Client: The target is the toxin of the RelE-RelB toxin-antitoxin system from the bacterial Qin prophage.

Target sequence: MTYKLSFHPKALEEWNNLDNRIKKRFKKKLAERLDNPHVPKSKLHGDLSHCYKIKLLKDGYRLVYQVNENSVTVMVVAVGQRDKSKAYEAAIKRLK

Starting nanobody, numbered sequentially along the chain: QVQLVESGGGLVQAGGSLRLSCAASGRSFKPVLNGWFRQAPGKEREFVAAISTFLDSTYYADSVKGRFTISRDNAKNTVYLQMNSLKPEDTAVYYCAASLTVTVDVSPSEYQYWGQGTQVTVSS

Here is the predicted structure of the unmutated complex.
């Protein structure tokens, strides 16, 4: 089953500011996650229940997505560079 | 605030051409899926065309394939619909739309942002 992909409006702003090279790397990883979005090693906890992360390790980028089983949708909630907490803090604020 | 504004509608004779434009206000709003829909009097709004910059692809309703071309100028944040070989049955109000979802859908309910519409009238 392939999930739909959508963006939180603020995550879309962040996505649009990424270099094309970084977008291509995230697109490849997102395509894999749309076929199987529940990746245990990537699962987030606490306030970010139903969320997972994708890291671009060498580039220092992180993307947080939420899985909604009712709508069969993966929603990108935050994407950003480097600061270990900023993407997670943004995701928490956006999902309230 | 996101606003989509259509322009380029008007009256044209059958066989003629028009180019519709859809400009997005707001400097940071650049949706990855943009579409055109149309609605004739007494009919439901129907899908015309879509362009996805996430999928790098275009999609068309069967009734317009080969006649209409959707394109996007990212620098101007503007989506275009080039309509050639127009027929009287193309007469409608044309709406541009945008979606936060990257997968193309023909259903209007999958689009979150809409313009006010521009009238296209094709006379015989």

Consultant: The structures and binding effects discussed here are all computed, so they are presumably reasonable guesses rather than measurements.

Client: What does T53I do? The binder's Thr53, in CDR2, only grazes the target's Lys27.

Consultant: This design ranks lower, and the nanobody can no longer be placed reliably on the target. So faint a contact explains little, but the larger, nonpolar isoleucine may fit poorly within the loop. Thr53 stays.

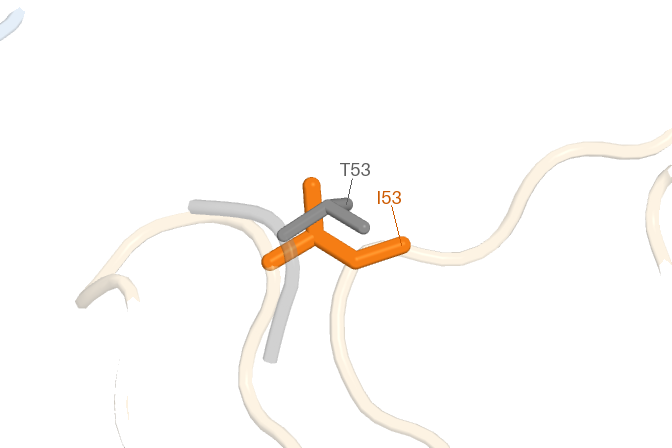
The T53I site, with the old side chain gray and the new one orange; target residues, blue in these close-ups, are too distant to appear here. The close-ups each come from a single predicted structure, whose polar contacts are dashed; some don't hold up in repeat predictions, and the text doesn't count them.

Client: What about T101S in CDR3, where the threonine lightly brushes the target's Lys4, Leu5 and Ser6?

Consultant: It ranks higher and becomes the current lead. Ser101 makes a hydrogen bond to the backbone of the target's Leu5. Serine keeps the hydroxyl but drops a methyl group, which may let it settle closer to this target strand.

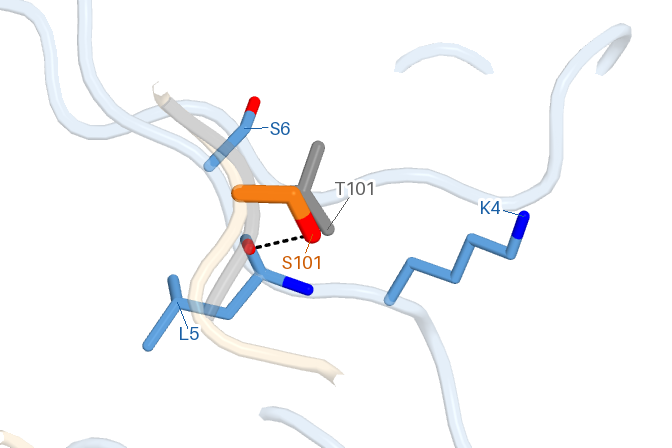
T101S with the target's Lys4, Leu5 and Ser6.

Client: Tyr113, at the end of CDR3, makes marginal contact with the target's Pro9. How does Y113W fare?

Consultant: The ranking is about the same, so the current lead keeps its tyrosine. Trp113 has no lasting contact with the target. The larger ring seems to be tolerated without adding anything to the interface.

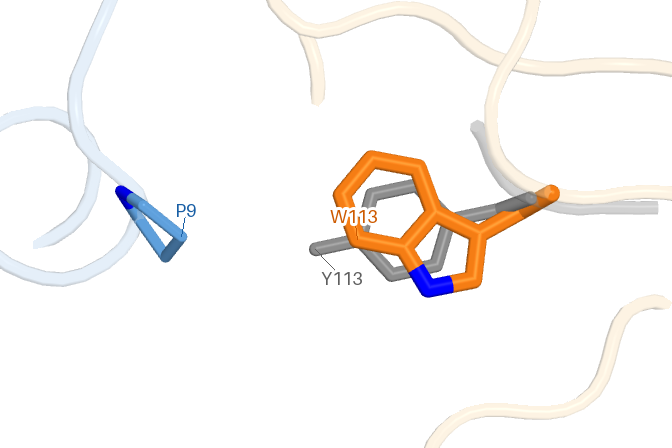
Y113W with the target's Pro9.

Client: Val102 in CDR3 forms a backbone-to-backbone hydrogen bond with the target's Leu5 and rests against both Leu5 and Phe7. What happens with V102D?

Consultant: That is computed to be strongly unfavorable, and no dependable binding arrangement emerges. Aspartate would put a charge against two hydrophobic side chains, where nothing repays the cost of stripping away its water. That probably disrupts the backbone pairing too.

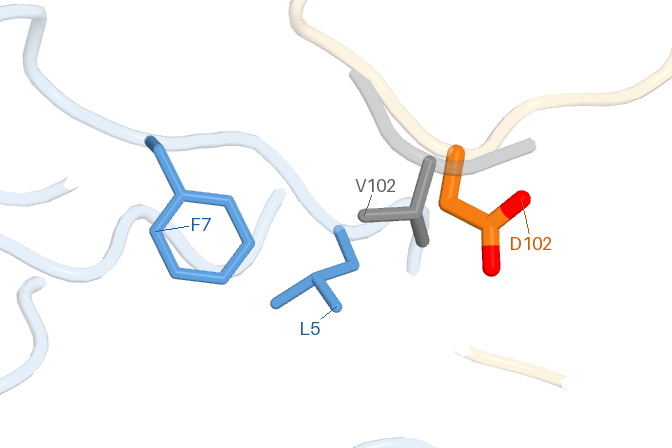
V102D with the target's Leu5 and Phe7.

Client: And F54D? This CDR2 phenylalanine nestles against the target's Leu5, Phe7, Trp15 and Lys27, with a backbone hydrogen bond to Lys27.

Consultant: The design ranks far lower, with its position on the target left uncertain. Aspartate is too short and too polar to replace a ring on this largely hydrophobic patch. The nearby lysine apparently cannot compensate for the lost packing.

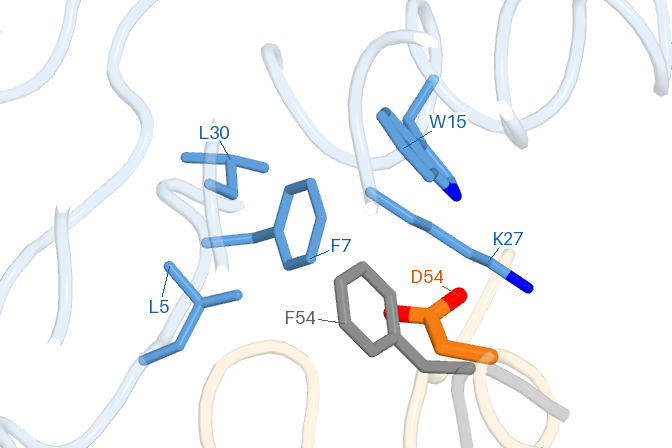
F54D laid onto the earlier design's pose, with the target's Leu5, Phe7, Trp15, Lys27 and Leu30.

Client: Asp56, also in CDR2, forms a salt bridge with the target's Lys27. What comes of D56K?

Consultant: The substitution is computed to be unfavorable and gives no trustworthy model of the complex. Reversing the charge removes the salt bridge and would bring two lysines together, so repulsion is a likely cause. Asp56 is retained.

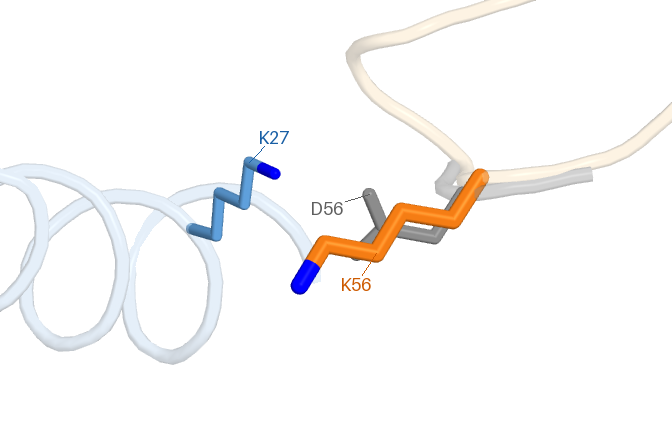
D56K with the target's Lys27.

Client: How about D105S in CDR3? That aspartate only just reaches the target's Lys4.

Consultant: This one ranks higher, so Ser105 joins Ser101 in the current lead. The serine makes no persistent contact with the target, and the contacts do not explain the gain. A small neutral residue may simply suit the loop better.

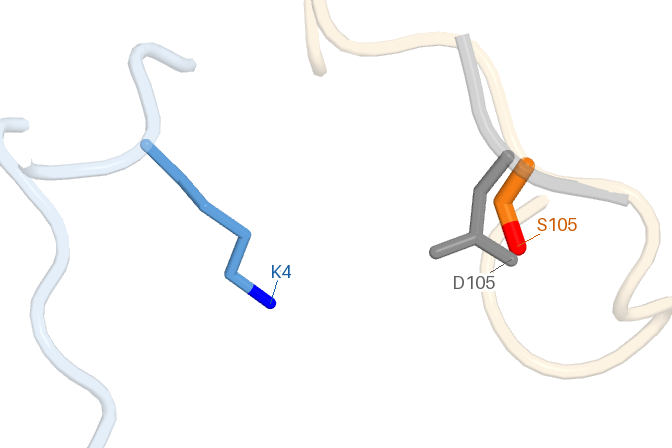
D105S with the target's Lys4.

Client: Back at the binder's Tyr113, which skims the target's Pro9, what does Y113L do?

Consultant: It ranks much lower, and the predicted placement becomes unreliable. The Pro9 contact is an unlikely explanation, since tryptophan loses it without penalty. Tyrosine and tryptophan are both aromatic, so a broad ring may be needed to support the base of CDR3.

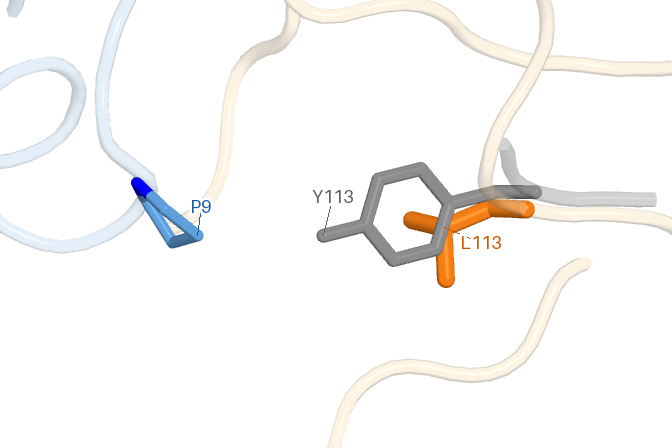
Y113L with the target's Pro9.

Client: What about F54Y, changing the binder ring that lies against the target's Leu5, Phe7, Trp15 and Lys27?

Consultant: It is computed to be favorable and is carried into the current lead. Tyr54 keeps all four packing partners and the backbone hydrogen bond to Lys27. Retaining the ring presumably preserves the fit, though no new contact shows why the added hydroxyl helps.

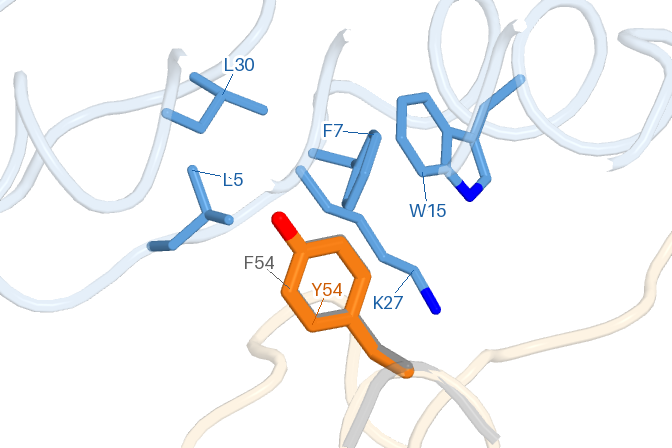
F54Y with the target's Leu5, Phe7, Trp15, Lys27 and Leu30.

Client: Next door, the binder's Thr53 still has its faint contact with the target's Lys27. How does T53S compare?

Consultant: The ranking is essentially unchanged, and threonine stays. Ser53 grazes Lys27 in the same way. Taken with the isoleucine result, this suggests that the position prefers a small residue with a hydroxyl, while threonine's methyl group is dispensable.

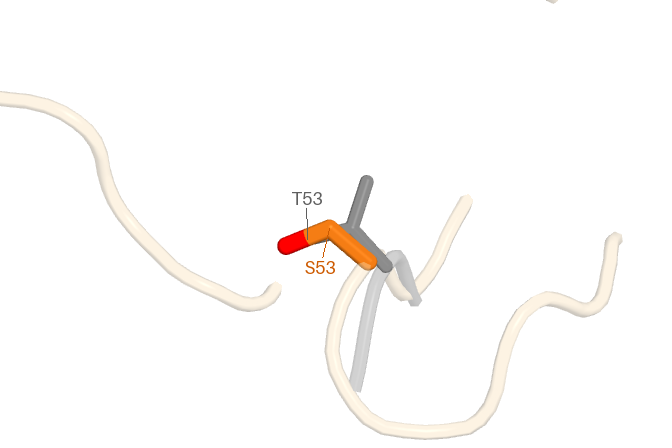
The T53S site, with no target residue near enough to be drawn.

Client: Tyr54 now holds the CDR2 contacts with the target's Leu5, Phe7, Trp15 and Lys27. What is the effect of Y54E?

Consultant: The design falls far lower in the ranking and has no well-defined docking position. Glutamate reaches farther than aspartate, yet it too offers a charge in place of a flat, nonpolar face. Extra length does not appear to make an acid acceptable here.

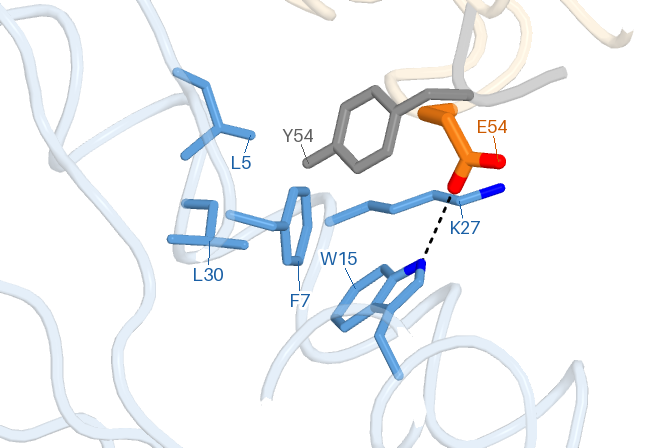
Y54E with the target's Leu5, Phe7, Trp15, Lys27 and Leu30.

Client: And V102W, at the CDR3 valine that pairs with the target's Leu5 backbone and sits against Leu5 and Phe7?

Consultant: It is computed to be highly unfavorable, with no convincing bound arrangement. Tryptophan is hydrophobic, but probably too bulky to fit while the backbones stay paired. Since aspartate also ranks far lower, the site seems to need both modest size and nonpolar character.

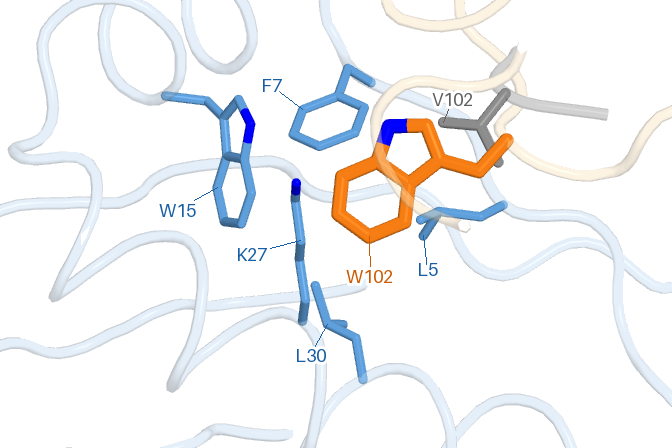
V102W with the target's Leu5, Phe7, Trp15, Lys27 and Leu30.

Client: In CDR1, Pro31 has a glancing contact with the target's Leu12. What does P31L give?

Consultant: A design that ranks lower, so the proline remains. Despite its longer side chain, Leu31 finds no regular partner on the target. Proline restricts the backbone, and its value here may lie in shaping the loop.

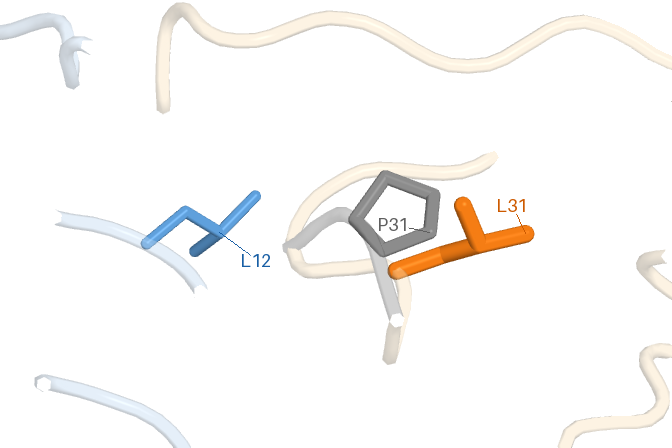
P31L with the target's Leu12.

Client: Val104 in CDR3 has no consistent contact with the target. How does V104I turn out?

Consultant: It ranks higher, and the current lead takes on Ile104. The isoleucine makes no consistent target contact either, so the interface offers no explanation. Its extra carbon might improve packing within the nanobody.

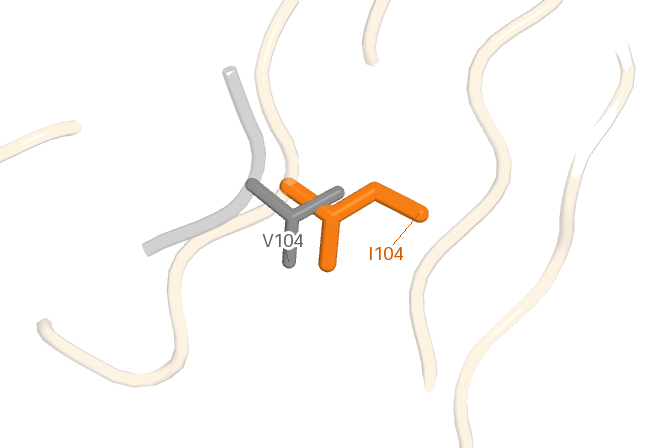
The V104I site, with no target residue close enough to show.

Client: Ser28 in CDR1 leans against the target's Glu13. What happens with S28R?

Consultant: The design ranks about level with the current lead, which keeps serine. Arg28 still lies against Glu13 and adds a salt bridge to it, but also comes near the target's positively charged Lys10. Attraction and repulsion may roughly cancel.

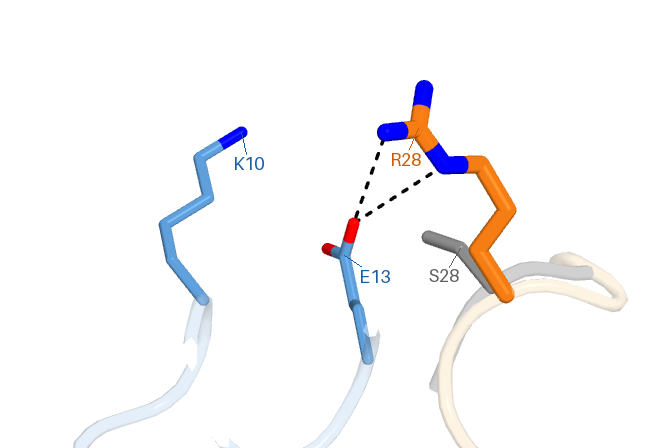
S28R with the target's Lys10 and Glu13.

Client: What about V32P? This CDR1 valine is only lightly in touch with the target's Leu12 and Asn16.

Consultant: The substitution is computed to be favorable and enters the current lead. Pro32 sits firmly against Leu12, and the two consecutive prolines may hold the loop in a shape suited to that helix. The gain comes even though the binder's Ser28 loses its contact with Glu13 and its Ser101 loses the hydrogen bond to Leu5, so neither seems essential.

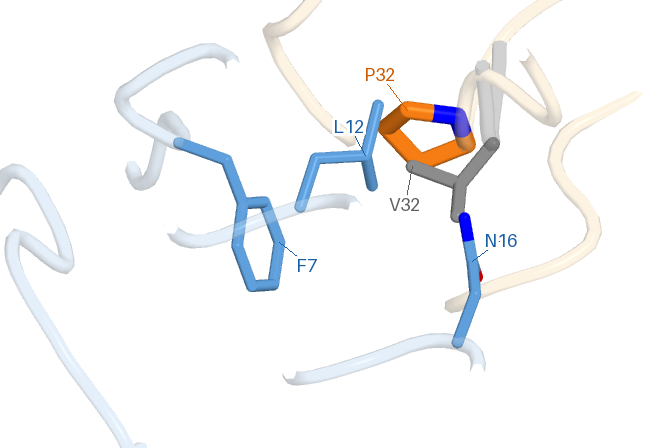
V32P with the target's Phe7, Leu12 and Asn16.

Client: How does Y54V do, at the binder tyrosine that meets the target's Leu5, Phe7, Trp15 and Lys27?

Consultant: It ranks far lower, and where the nanobody sits becomes unclear. Valine carries no charge, so charge alone cannot account for the losses at this position. Its short, branched side chain probably cannot cover the surface that an aromatic ring spans.

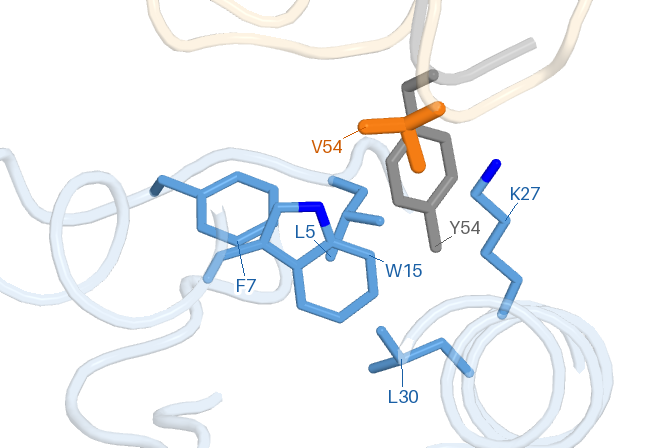
Y54V with the target's Leu5, Phe7, Trp15, Lys27 and Leu30.

Client: Ser107 in CDR3 makes no sustained contact with the target. What does S107T do?

Consultant: The ranking hardly moves, and Ser107 stays. Threonine does not engage the target either, so an added methyl group presumably matters little here.

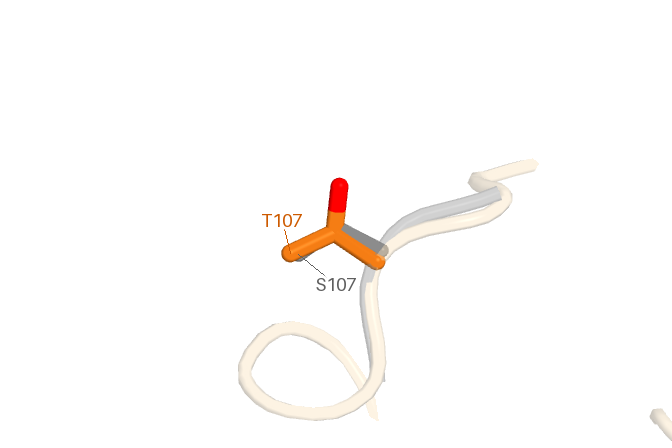
The S107T site, with no target residue in drawing range.

Client: Leu100 in CDR3 shares a backbone-to-backbone hydrogen bond with the target's Phe7 and rests on Pro9. What about L100F?

Consultant: It is computed to be strongly unfavorable, so leucine is kept. Phe100 retains both interactions and also reaches the target's Leu12. Elsewhere, the binder's Ser28 regains its contact with Glu13, and its Asp56 forms the salt bridge to Lys27, which the current lead by now lacks. These contacts do not explain the drop. The ring may strain the surrounding loops, and a design can evidently touch more of the target while ranking far lower.

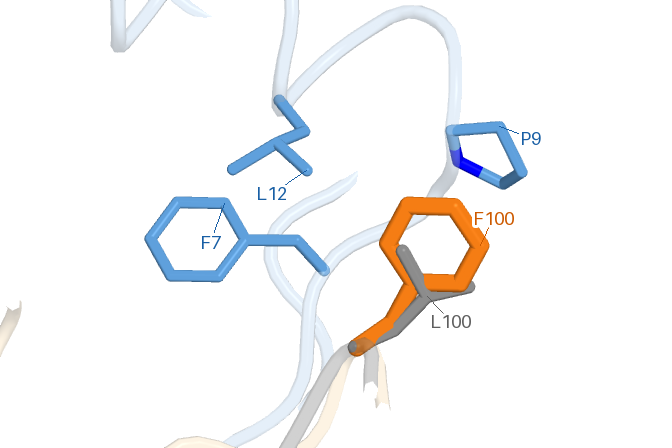
L100F with the target's Phe7, Pro9 and Leu12.

Client: Which design is best overall?

Consultant: The one carrying V32P, F54Y, T101S, V104I and D105S. It ranks far higher than the starting nanobody and its interface is predicted with confidence, though whether it really binds is unknown.

Its sequence is: QVQLVESGGGLVQAGGSLRLSCAASGRSFKPPLNGWFRQAPGKEREFVAAISTYLDSTYYADSVKGRFTISRDNAKNTVYLQMNSLKPEDTAVYYCAASLSVTISVSPSEYQYWGQGTQVTVSS

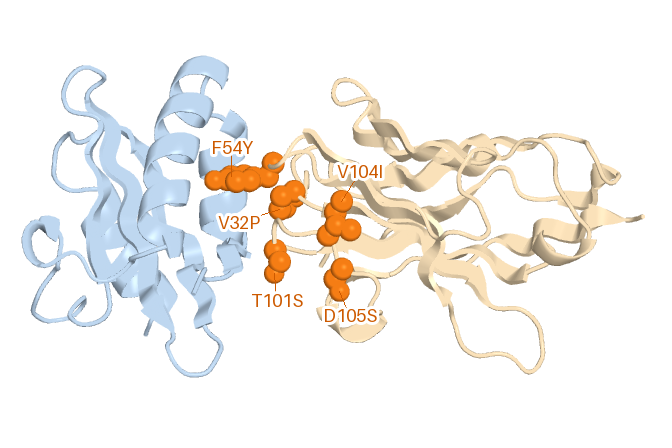
The whole final complex, with the target pale blue, the binder pale orange and the side chains that differ from the start as orange spheres.

Client: What does this target want from a binder?

Consultant: The predictions favor backbone pairing along a target strand, with closely fitted hydrophobic packing beside it. In CDR3, Leu100 hydrogen-bonds to the backbone of the target's Phe7 and rests on Pro9, while Val102 pairs with Leu5 and contacts Leu5 and Phe7. Both appear to need aliphatic side chains of about their present size. In CDR2, position 54 needs an aromatic ring, preferably tyrosine, against the target's Leu5, Phe7, Trp15 and Lys27. In CDR1, Pro32 meets the target's Leu12, and Lys30 makes a backbone hydrogen bond to Asn16.

Around that core, the predictions favor a binder with proline at 31, threonine or serine at 53, serine at 101 and 105, isoleucine at 104 and an aromatic residue at 113. Several of these have little or no target contact and may work by shaping the loops. The changes predicted to be worth avoiding are acidic residues at 54 or 102, a small side chain at 54, bulky rings at 100 or 102, and a positive charge at 56, facing the target's Lys27.